# Shaping a minibinder for an Lrp/AsnC family regulator

Our target is an Lrp/AsnC family transcriptional regulator from Actinomycetota.

Target sequence: MDDIDREILRELQKDGRLTNQELAQRVGLTASPCMRRVRQLEQDGVIQGYRAVVDPDAVGRGFEVLVSIERDTREVAAFEEALQTLPDVVEAYRLMGSPACLLRVAVADLAAYEKLWTEKLTTLPGVTAVNSQIIMKPIKEPVGLPVER

Starting minibinder: MTLEEALKELQEVLRAAMQKILEDPNGDMHFAYFLGQEIELAEYAANSPRNLKYLLSFIEYEIKLFPEFKDALSKIYDVIKKEYERQKAQ

Backbone model:
């Protein structure tokens, strides 16, 4: 991966809707060689995909909670399989130490979260504790990955 | 009442509500924890439409749980809602 490929990644992380011509102009190429590089980055799995970033409030999911979970280490596979089925869980990580797992949940309001907590989170396989922290303020928006050597 | 006065009064009502949960042998300790977060949220909510919206959601739930605080909470709710709509429109 050379310096031109790195510039392509940098520009696409800022604006994934750049036209081929706009991207080529920014990185100092004509459209055809630029598109070949982009397709190669996609084929190699360096570019994993493109996604719209959605305002949670606009889709009625402005109540966001970080959820810390302790669970039995013998039930990790079942826990993670069940977790995949919960659409309100928008991010999830298995962690070293404590807590064992961290989720980001997005729902409409407190009543929706209490229902999710009662019916789904506390009933996940092996769960022994669920701690909920309301996200008061997102401090930093996602900025993409640094791509410098 | 001003928004700042309403937020301060909310914190006082929430502390009283939390005390009632703690004194009840069958009290919902999970919800007491949420009341603690709400008290903190009220401290920083005055210029945050997001946090004002959270407070509205909490108060709607609390009016049902604490009939003894309903009149105070409803008054606070109206003040917060008016300010939320003003900030949201900007």
């Amino acid at each position: 991966m050379d310096d031109i490929d790195r510039e392509i990644l940098r520009e696409l992380q800022k604006d994934g809707r750049l036209t081929n011509q706009e991207l080529a102009q920014r990185v100092g190429l004509t459209a055809s060689p630029c598109m070949r590089r982009v397709r190669q980055l996609e084929q190699d799995g360096v570019i994993q995909g493109y996604r719209a970033v959605v305002d949670p409030d606009a889709v009625g999911r402005g109540f966001e909670v970080l959820v810390s979970i302790e669970r039995d280490t013998r039930e990790v596979a079942a826990f993670e399989e069940a977790l995949q089925t919960l659409p309100d869980v928008v991010e999830a990580y298995r962690l070293m130490g404590s807590p064992a797992c961290l989720l980001r949940v997005a729902v409409a309001d407190l009543a929706a979260y209490e229902k999710l907590w009662t019916e789904k989170l506390t009933t996940l396989p092996g769960v022994t504790a669920v701690n909920s922290q309301i996200i008061m303020k997102p401090i930093k928006e996602p900025v993409g990955l640094p791509v410098e050597r | 009442m001003t928004l700042e006065e309403a937020l301060k009064e909310l914190q006082e009502v929430l502390r009283a509500a939390m005390q009632k949960i703690l004194e009840d042998p069958n009290g919902d300790m999970h919800f007491a924890y949420f009341l603690g977060q709400e008290i903190e949220l009220a401290e920083y909510a005055a210029n945050s439409p997001r946090n004002l919206k959270y407070l509205l959601s909490f108060i709607e739930y609390e009016i049902k749980l604490f009939p003894e605080f309903k009149d105070a909470l409803s008054k606070i709710y109206d003040v917060i809602k008016k300010e939320y709509e003003r900030q949201k429109a900007q």

Every structure here, and the effect of every replacement, comes from computer prediction rather than measurement.

## Binder helices 2 and 3

We begin with leucine in place of both Phe34 and Asn51. The starting design has no reliable placement on the target, so we cannot say what the old residues touch. Predicted affinity increases, and this mutant becomes our baseline, the design we build on. Leu51 rests against the target's Met136, while Leu34 grazes its Leu110 and Ser132. A greasy side chain plausibly suits methionine better than an amide does, though either replacement could be responsible.

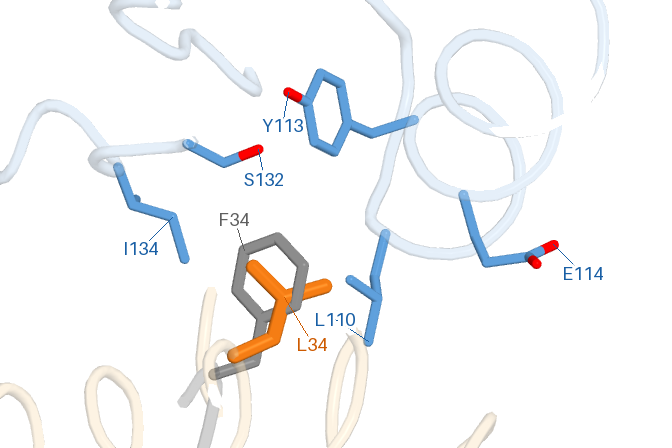
Leucine (orange) in place of Phe34 (gray), with target residues including Leu110 and Ser132 in blue. Dashes in these pictures mark polar contacts in a single prediction; only those that persist from model to model count as bonds in the text.

Now take phenylalanine in place of Tyr33, aspartate in place of Leu41 and arginine in place of Tyr54. On the target, Tyr33 hydrogen-bonds to Asn131, Leu41 touches Met136, and Tyr54 lies against Phe63 and Ile134 while bonding to the backbone of Gly62 and Ile135. The combination is predicted to be very harmful. No dependable binding mode remains, perhaps because two charges enter a hydrophobic area as hydrogen bonds disappear.

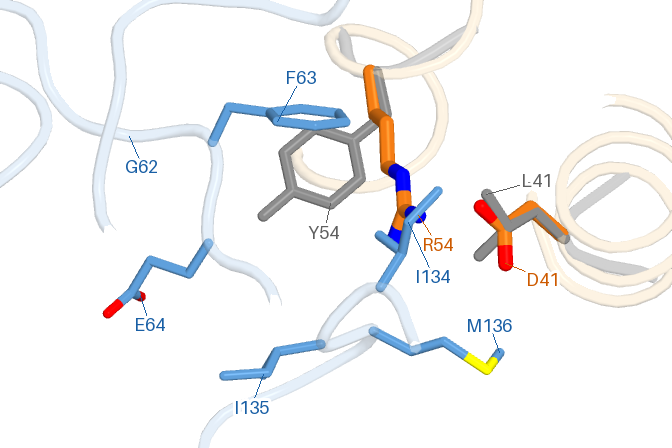
Arginine in place of Tyr54 and aspartate in place of Leu41, laid onto the baseline's pose beside target Phe63, Ile134 and Met136.

What about histidine in place of Tyr54 alone, changing the ring that makes those backbone bonds? This is predicted to be neutral, and we keep tyrosine. Histidine holds only the contact with target Phe63, and the binder also loses contacts with target Pro138 and Asp57. An aromatic ring may be enough here, but the contacts don't explain why the losses cost so little.

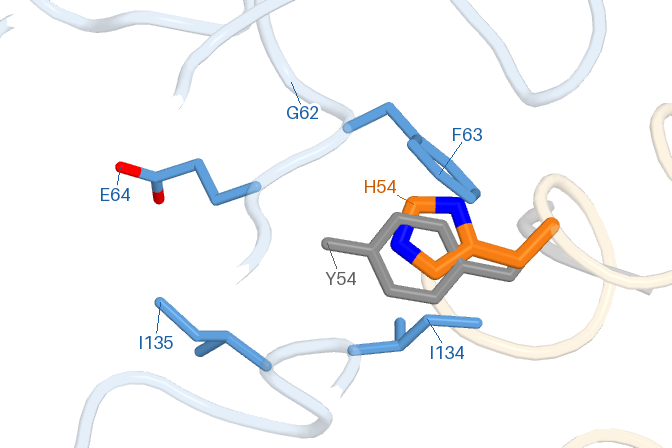
Histidine in place of Tyr54, near target Gly62, Phe63 and Ile135.

Next we put serine in place of Gln37, proline in place of Leu41 and leucine in place of Phe58. Gln37 hydrogen-bonds to the target backbone at Ser132 and Ile134, Leu41 meets target Met136, and Phe58 nestles among target Phe63, Leu110 and Ile134. We get a far poorer predicted binder, with no trustworthy placement. Serine may be too short, proline can disrupt a helix, and leucine fills less space, so we have three suspects.

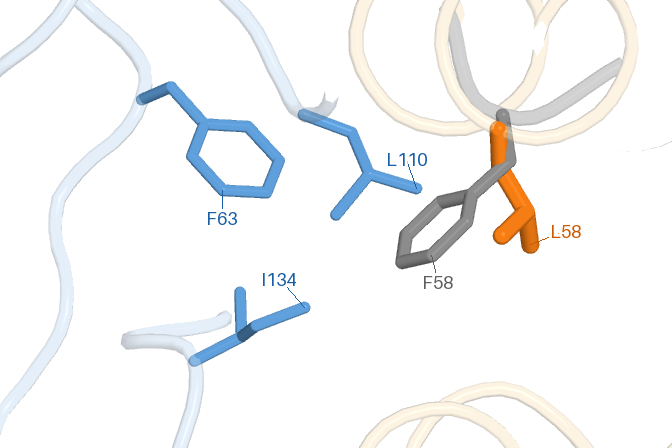
Leucine in place of Phe58, with target Phe63, Leu110 and Ile134.

Consider valine in place of both Tyr44 and Phe58, with phenylalanine in place of Tyr61. Tyr44 leans on target Met136, Phe58 occupies the hydrophobic patch we just saw, and Tyr61 covers target Leu110, Ala111 and Glu114. Predicted affinity decreases sharply. The binder's position becomes uncertain, possibly because two small valines cannot cover what two rings do.

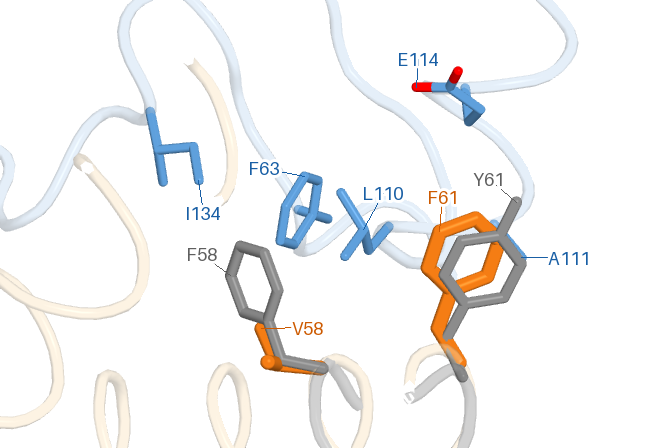
Phenylalanine in place of Tyr61 and valine in place of Phe58, near target Phe63, Leu110 and Glu114.

Here is methionine in place of Phe31, together with isoleucine in place of Arg50. Phe31 touches target Leu110. Arg50 forms a salt bridge with the target's Glu64, bonds to its Met136 backbone and lies along its Pro138. The pair is predicted to be deleterious, and the baseline stands. We have no reliable complex to inspect, but isoleucine cannot supply arginine's polar interactions, which may contribute.

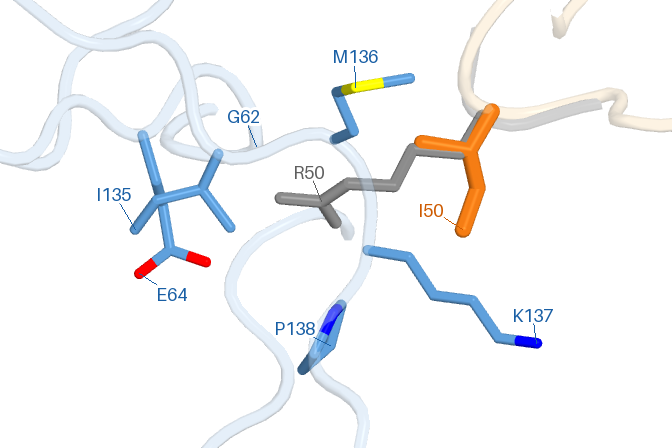
Isoleucine in place of Arg50, with target Glu64, Met136 and Pro138.

## Along the target strand from Asn131 to Ile134

Let's try asparagine in place of Tyr33 and methionine in place of Leu34. The tyrosine hydrogen-bonds to target Asn131, and the leucine just brushes target Leu110 and Ser132. This mutant is predicted to be beneficial, and both replacements enter the baseline. Asn33 makes only glancing contact, but Met34 reaches target Tyr113 and Ile134, and binder His30 trades a bond to target Ser132 for contact with target Glu114. Methionine's flexible reach may outweigh the lost bonds, although we cannot separate the two replacements.

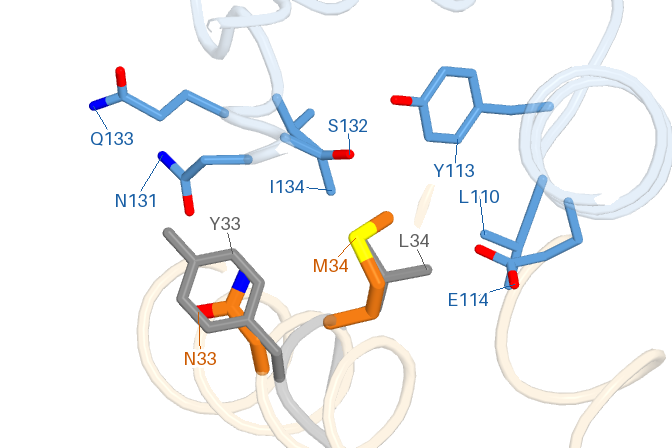
Methionine in place of Leu34 and asparagine in place of Tyr33, near target Tyr113, Asn131 and Ile134.

Further along helix 2, we put isoleucine in place of Leu41, which sits against target Met136. The result is a better predicted binder, and we carry it forward. Ile41 now contacts target Ile134 instead. The two side chains are the same size, so the gain probably comes from shape, with the branch moved closer to the backbone.

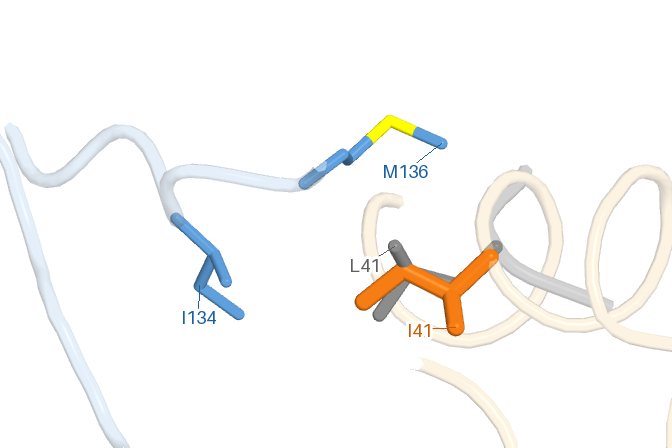
Isoleucine in place of Leu41, with target Ile134 and Met136.

## Around the target's Phe63 and Glu64

Now we have valine in place of Arg50, on its own. In this baseline the arginine pairs with the target's Glu64, bonds to its backbone at Ile135 and Met136, and touches its Pro138. Predicted affinity decreases. Valine manages only a faint contact with target Met136, suggesting that this position rewards length, positive charge and hydrogen-bond donors.

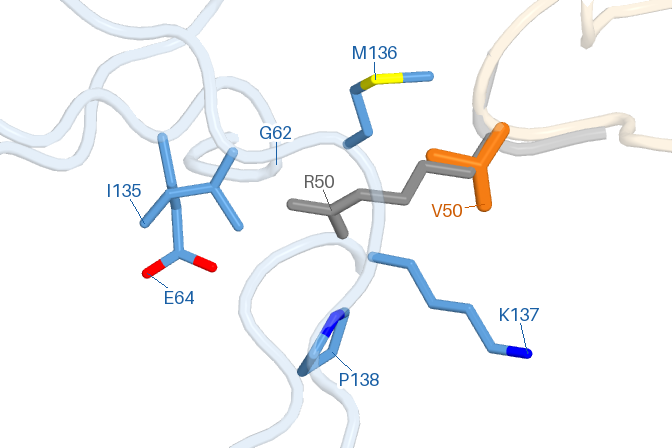
Valine in place of Arg50, near target Glu64, Ile135 and Met136.

Suppose we combine threonine in place of Arg50 with leucine in place of Phe58. That alters both the partner of target Glu64 and the ring lying on target Phe63, Leu110 and Ile134. Together they are predicted to be strongly deleterious. No convincing complex emerges, and the likely reading is that polar and hydrophobic contacts weaken at once.

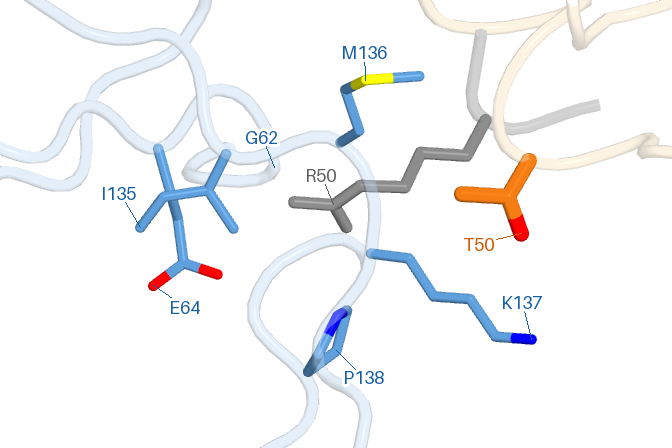
Threonine in place of Arg50, with target Glu64, Met136 and Pro138.

Our next mutant has phenylalanine in place of Ile41 and valine in place of Phe58. Both old residues touch target Ile134. It is a much poorer predicted binder, and its placement is unresolved. A ring added at 41 apparently cannot make up for one removed at 58, and it may itself crowd the strand.

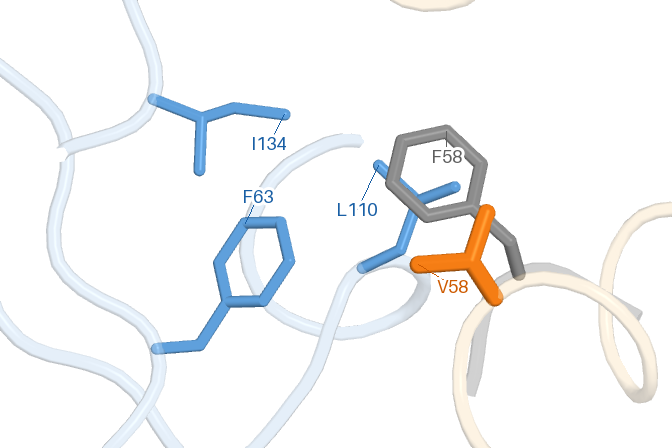
Valine in place of Phe58, beside target Phe63, Leu110 and Ile134.

With tyrosine in place of Phe58, we add one hydroxyl to the ring that meets target Phe63, Leu110 and Ile134. Predicted affinity decreases steeply. Tyrosine keeps those same neighbors, although binder Gln37 no longer rests against target Ile134. The contacts alone hardly explain so large a drop. Perhaps the hydroxyl is crowded, or buried without a partner.

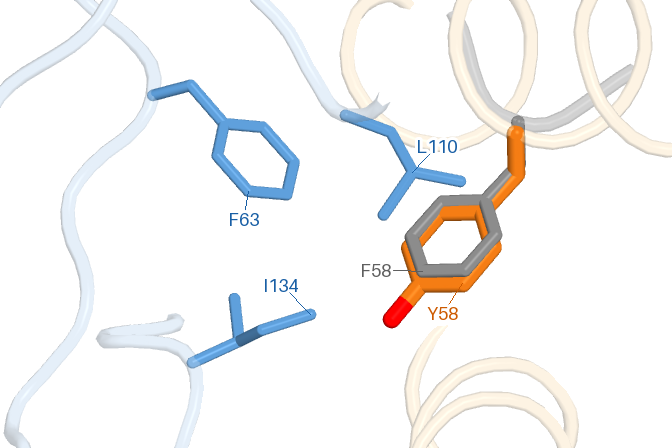
Tyrosine in place of Phe58, among target Phe63, Leu110 and Ile134.

Then comes leucine in place of Asn33, with methionine in place of Arg50. Asn33 skims target Asn131 and Ser132, while Arg50 holds its salt bridge and backbone bonds. This is predicted to be highly harmful, leaving no well-defined binding mode. Methionine is long but uncharged, and leucine may suit those polar strand residues poorly. Either could matter.

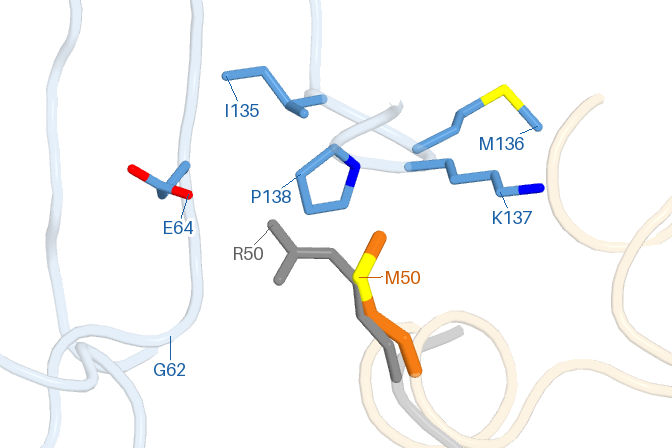
Methionine in place of Arg50, near target Glu64, Ile135 and Met136.

## Between the target's Glu64 and Glu114

Take methionine in place of Arg50 again, this time with valine in place of Tyr61. The arginine engages target Glu64, and the tyrosine spans target Leu110, Ala111 and Glu114. The mutant is a poorer predicted binder. Met50 lies against target Met136 and Pro138 without the polar bonds, and neither Val61 nor binder Phe31 reaches target Glu114. Hydrophobic contact seems to be only a partial substitute.

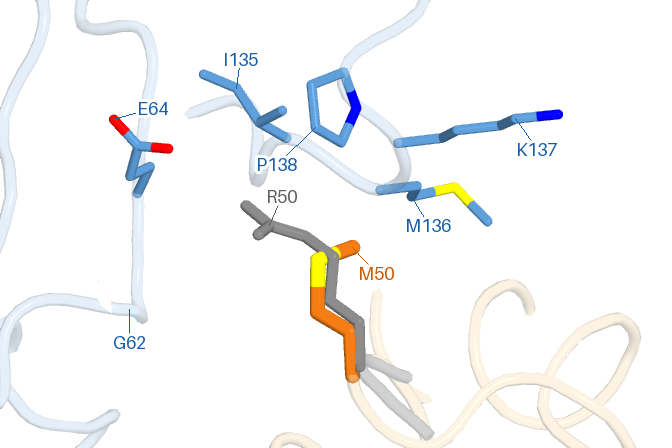
Methionine in place of Arg50, with target Glu64, Met136 and Pro138.

How about phenylalanine in place of Lys53 and arginine in place of Tyr61? Lys53 scarcely reaches target Asp57, whereas Tyr61 lies across the target helix carrying Leu110. We see a large decrease in predicted affinity. Both new side chains make only marginal contact, and binder Arg50 loses its bonds to the target backbone, so the seating of helix 3 may be disturbed.

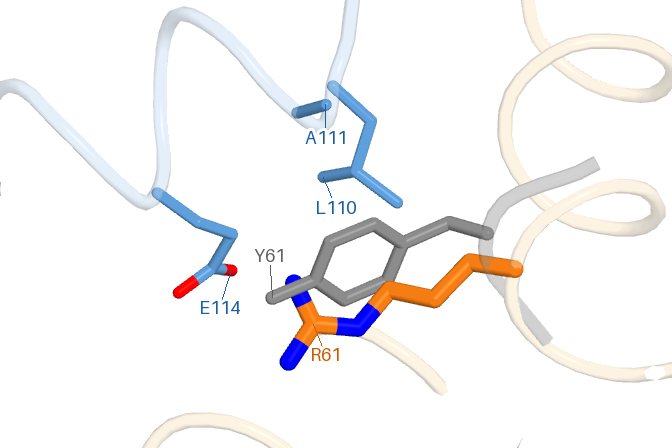
Arginine in place of Tyr61, beside target Leu110, Ala111 and Glu114.

## Behind the binding face

In binder helices 1 and 4, we put alanine in place of Leu14, leucine in place of Ile21 and valine in place of Ile80. None of the old residues has a consistent contact with the target. The set is predicted to be helpful, and it joins the baseline. The new residues make no lasting contact either, and binder Arg50 even loses its bond to target Ile135. The contacts don't account for this gain, though the helices might settle together differently.

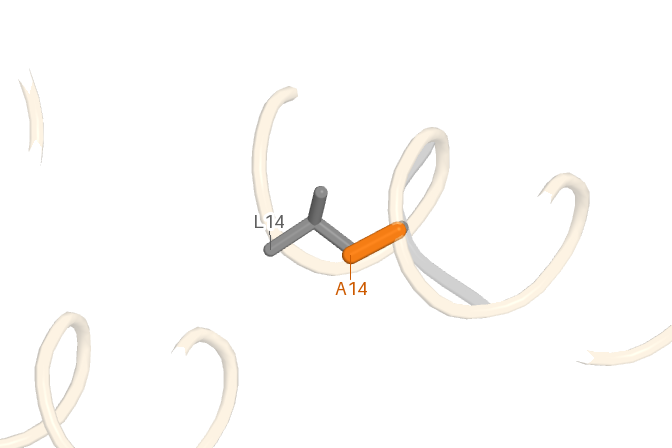
Alanine in place of Leu14, with no target residue near enough to show.

## The target helix from Leu110 to Trp117

Back at the interface, we try leucine in place of both Phe31 and Tyr61, plus alanine in place of Arg50. Both rings touch target Leu110 and Glu114, and the arginine bridges to target Glu64. These replacements are predicted to be severely deleterious. Leu31 and Ala50 lose regular contact with the target, and Leu61 retains only target Leu110. The smaller side chains probably leave both ends of the interface underfilled.

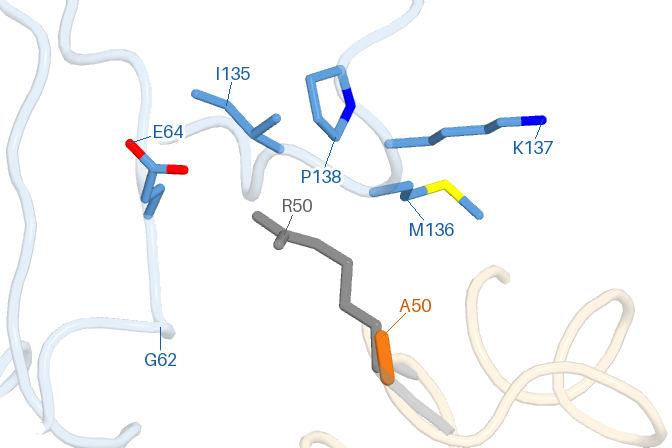
Alanine in place of Arg50, near target Glu64, Met136 and Pro138.

Now put arginine in place of both Ser57 and Tyr61. Ser57 tucks against the target's Asp109 and hydrogen-bonds to its Leu110 backbone, beside the helix surface that Tyr61 covers. Predicted affinity decreases greatly. Arg61 does form a salt bridge with target Glu114, and Arg57 still touches target Asp109, but the backbone bond and the ring's packing are gone. A new charge pair apparently cannot repay the loss of close fit.

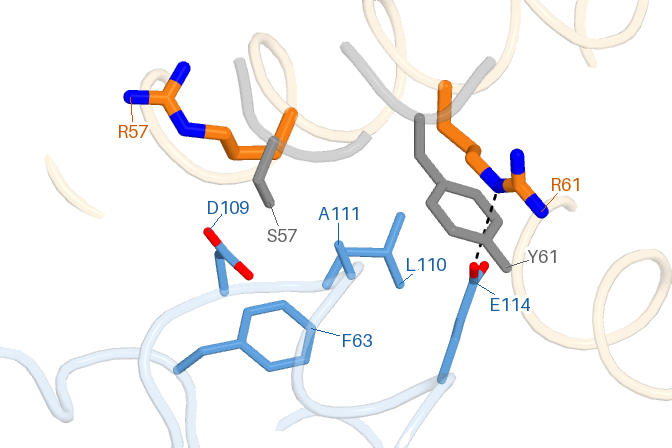
Arginine in place of both Tyr61 and Ser57, with target Asp109, Leu110 and Glu114.

Consider isoleucine in place of His30 and tyrosine in place of Ser57. His30 both touches and hydrogen-bonds to target Glu114 and Trp117, and Ser57 bonds to the target backbone at Leu110. The pair is predicted to be very harmful. Ile30 still meets target Trp117, and Tyr57 contacts target Phe63 and Asp109, but neither keeps the hydrogen bonds. Those losses, or the added bulk at 57, may be the cause.

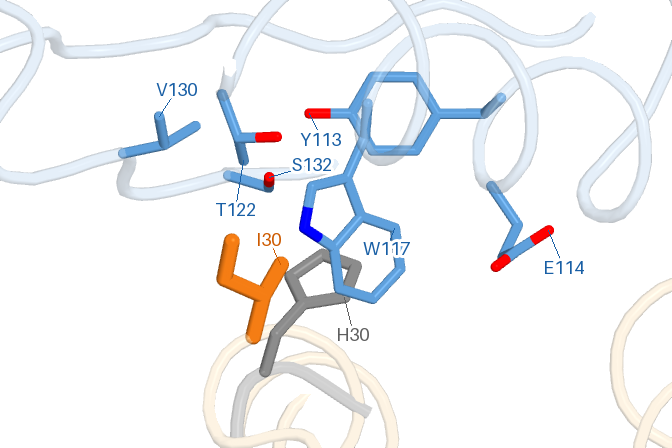
Isoleucine in place of His30, near target Glu114 and Trp117.

## The whole interface

The best design of the series is a far better predicted binder than the start. It carries Ala14, Leu21, Asn33, Met34, Ile41, Leu51 and Val80.

Its sequence: MTLEEALKELQEVARAAMQKLLEDPNGDMHFANMLGQEIEIAEYAANSPRLLKYLLSFIEYEIKLFPEFKDALSKIYDVVKKEYERQKAQ

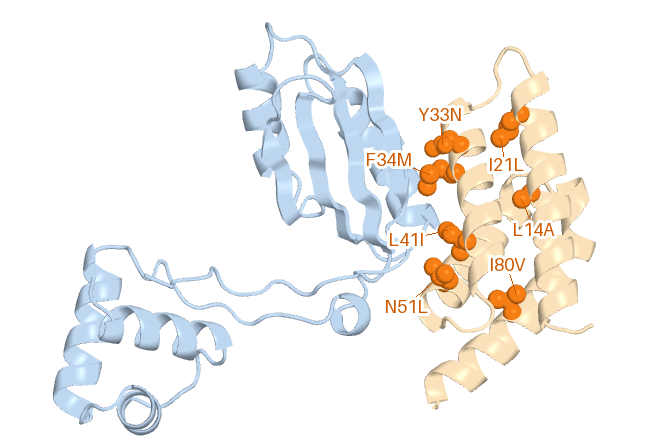
The final complex, with the target pale blue, the binder pale orange and side chains that differ from the start as orange spheres.

So what does this target want? The predictions favor a closely fitted hydrophobic center over its Phe63, Leu110, Ile134 and Met136. On the binder, single replacements support phenylalanine over tyrosine at 58 and isoleucine over leucine at 41. Met34, Tyr44 and Leu51 extend that surface, and the rings of Phe31 and Tyr61 cover the target helix, though we see these positions change only in combinations.

Around that center, the predictions favor polar groups that reach specific partners, often the target backbone. Binder Arg50 has the most direct support, with its backbone bond and its salt bridge to target Glu64. The binder's Gln37 amide and small Ser57 also bond to backbone, and its His30 bonds to target Glu114 and Trp117. Position 54 accepts either tyrosine or histidine, and residues behind the binding face can matter too.

The predictions disfavor a hydroxyl on the ring at 58 and an uncharged side chain at 50. They also disfavor combinations that shrink the contacting rings, put bulk at 57, place proline in helix 2 or bring charge into the hydrophobic center.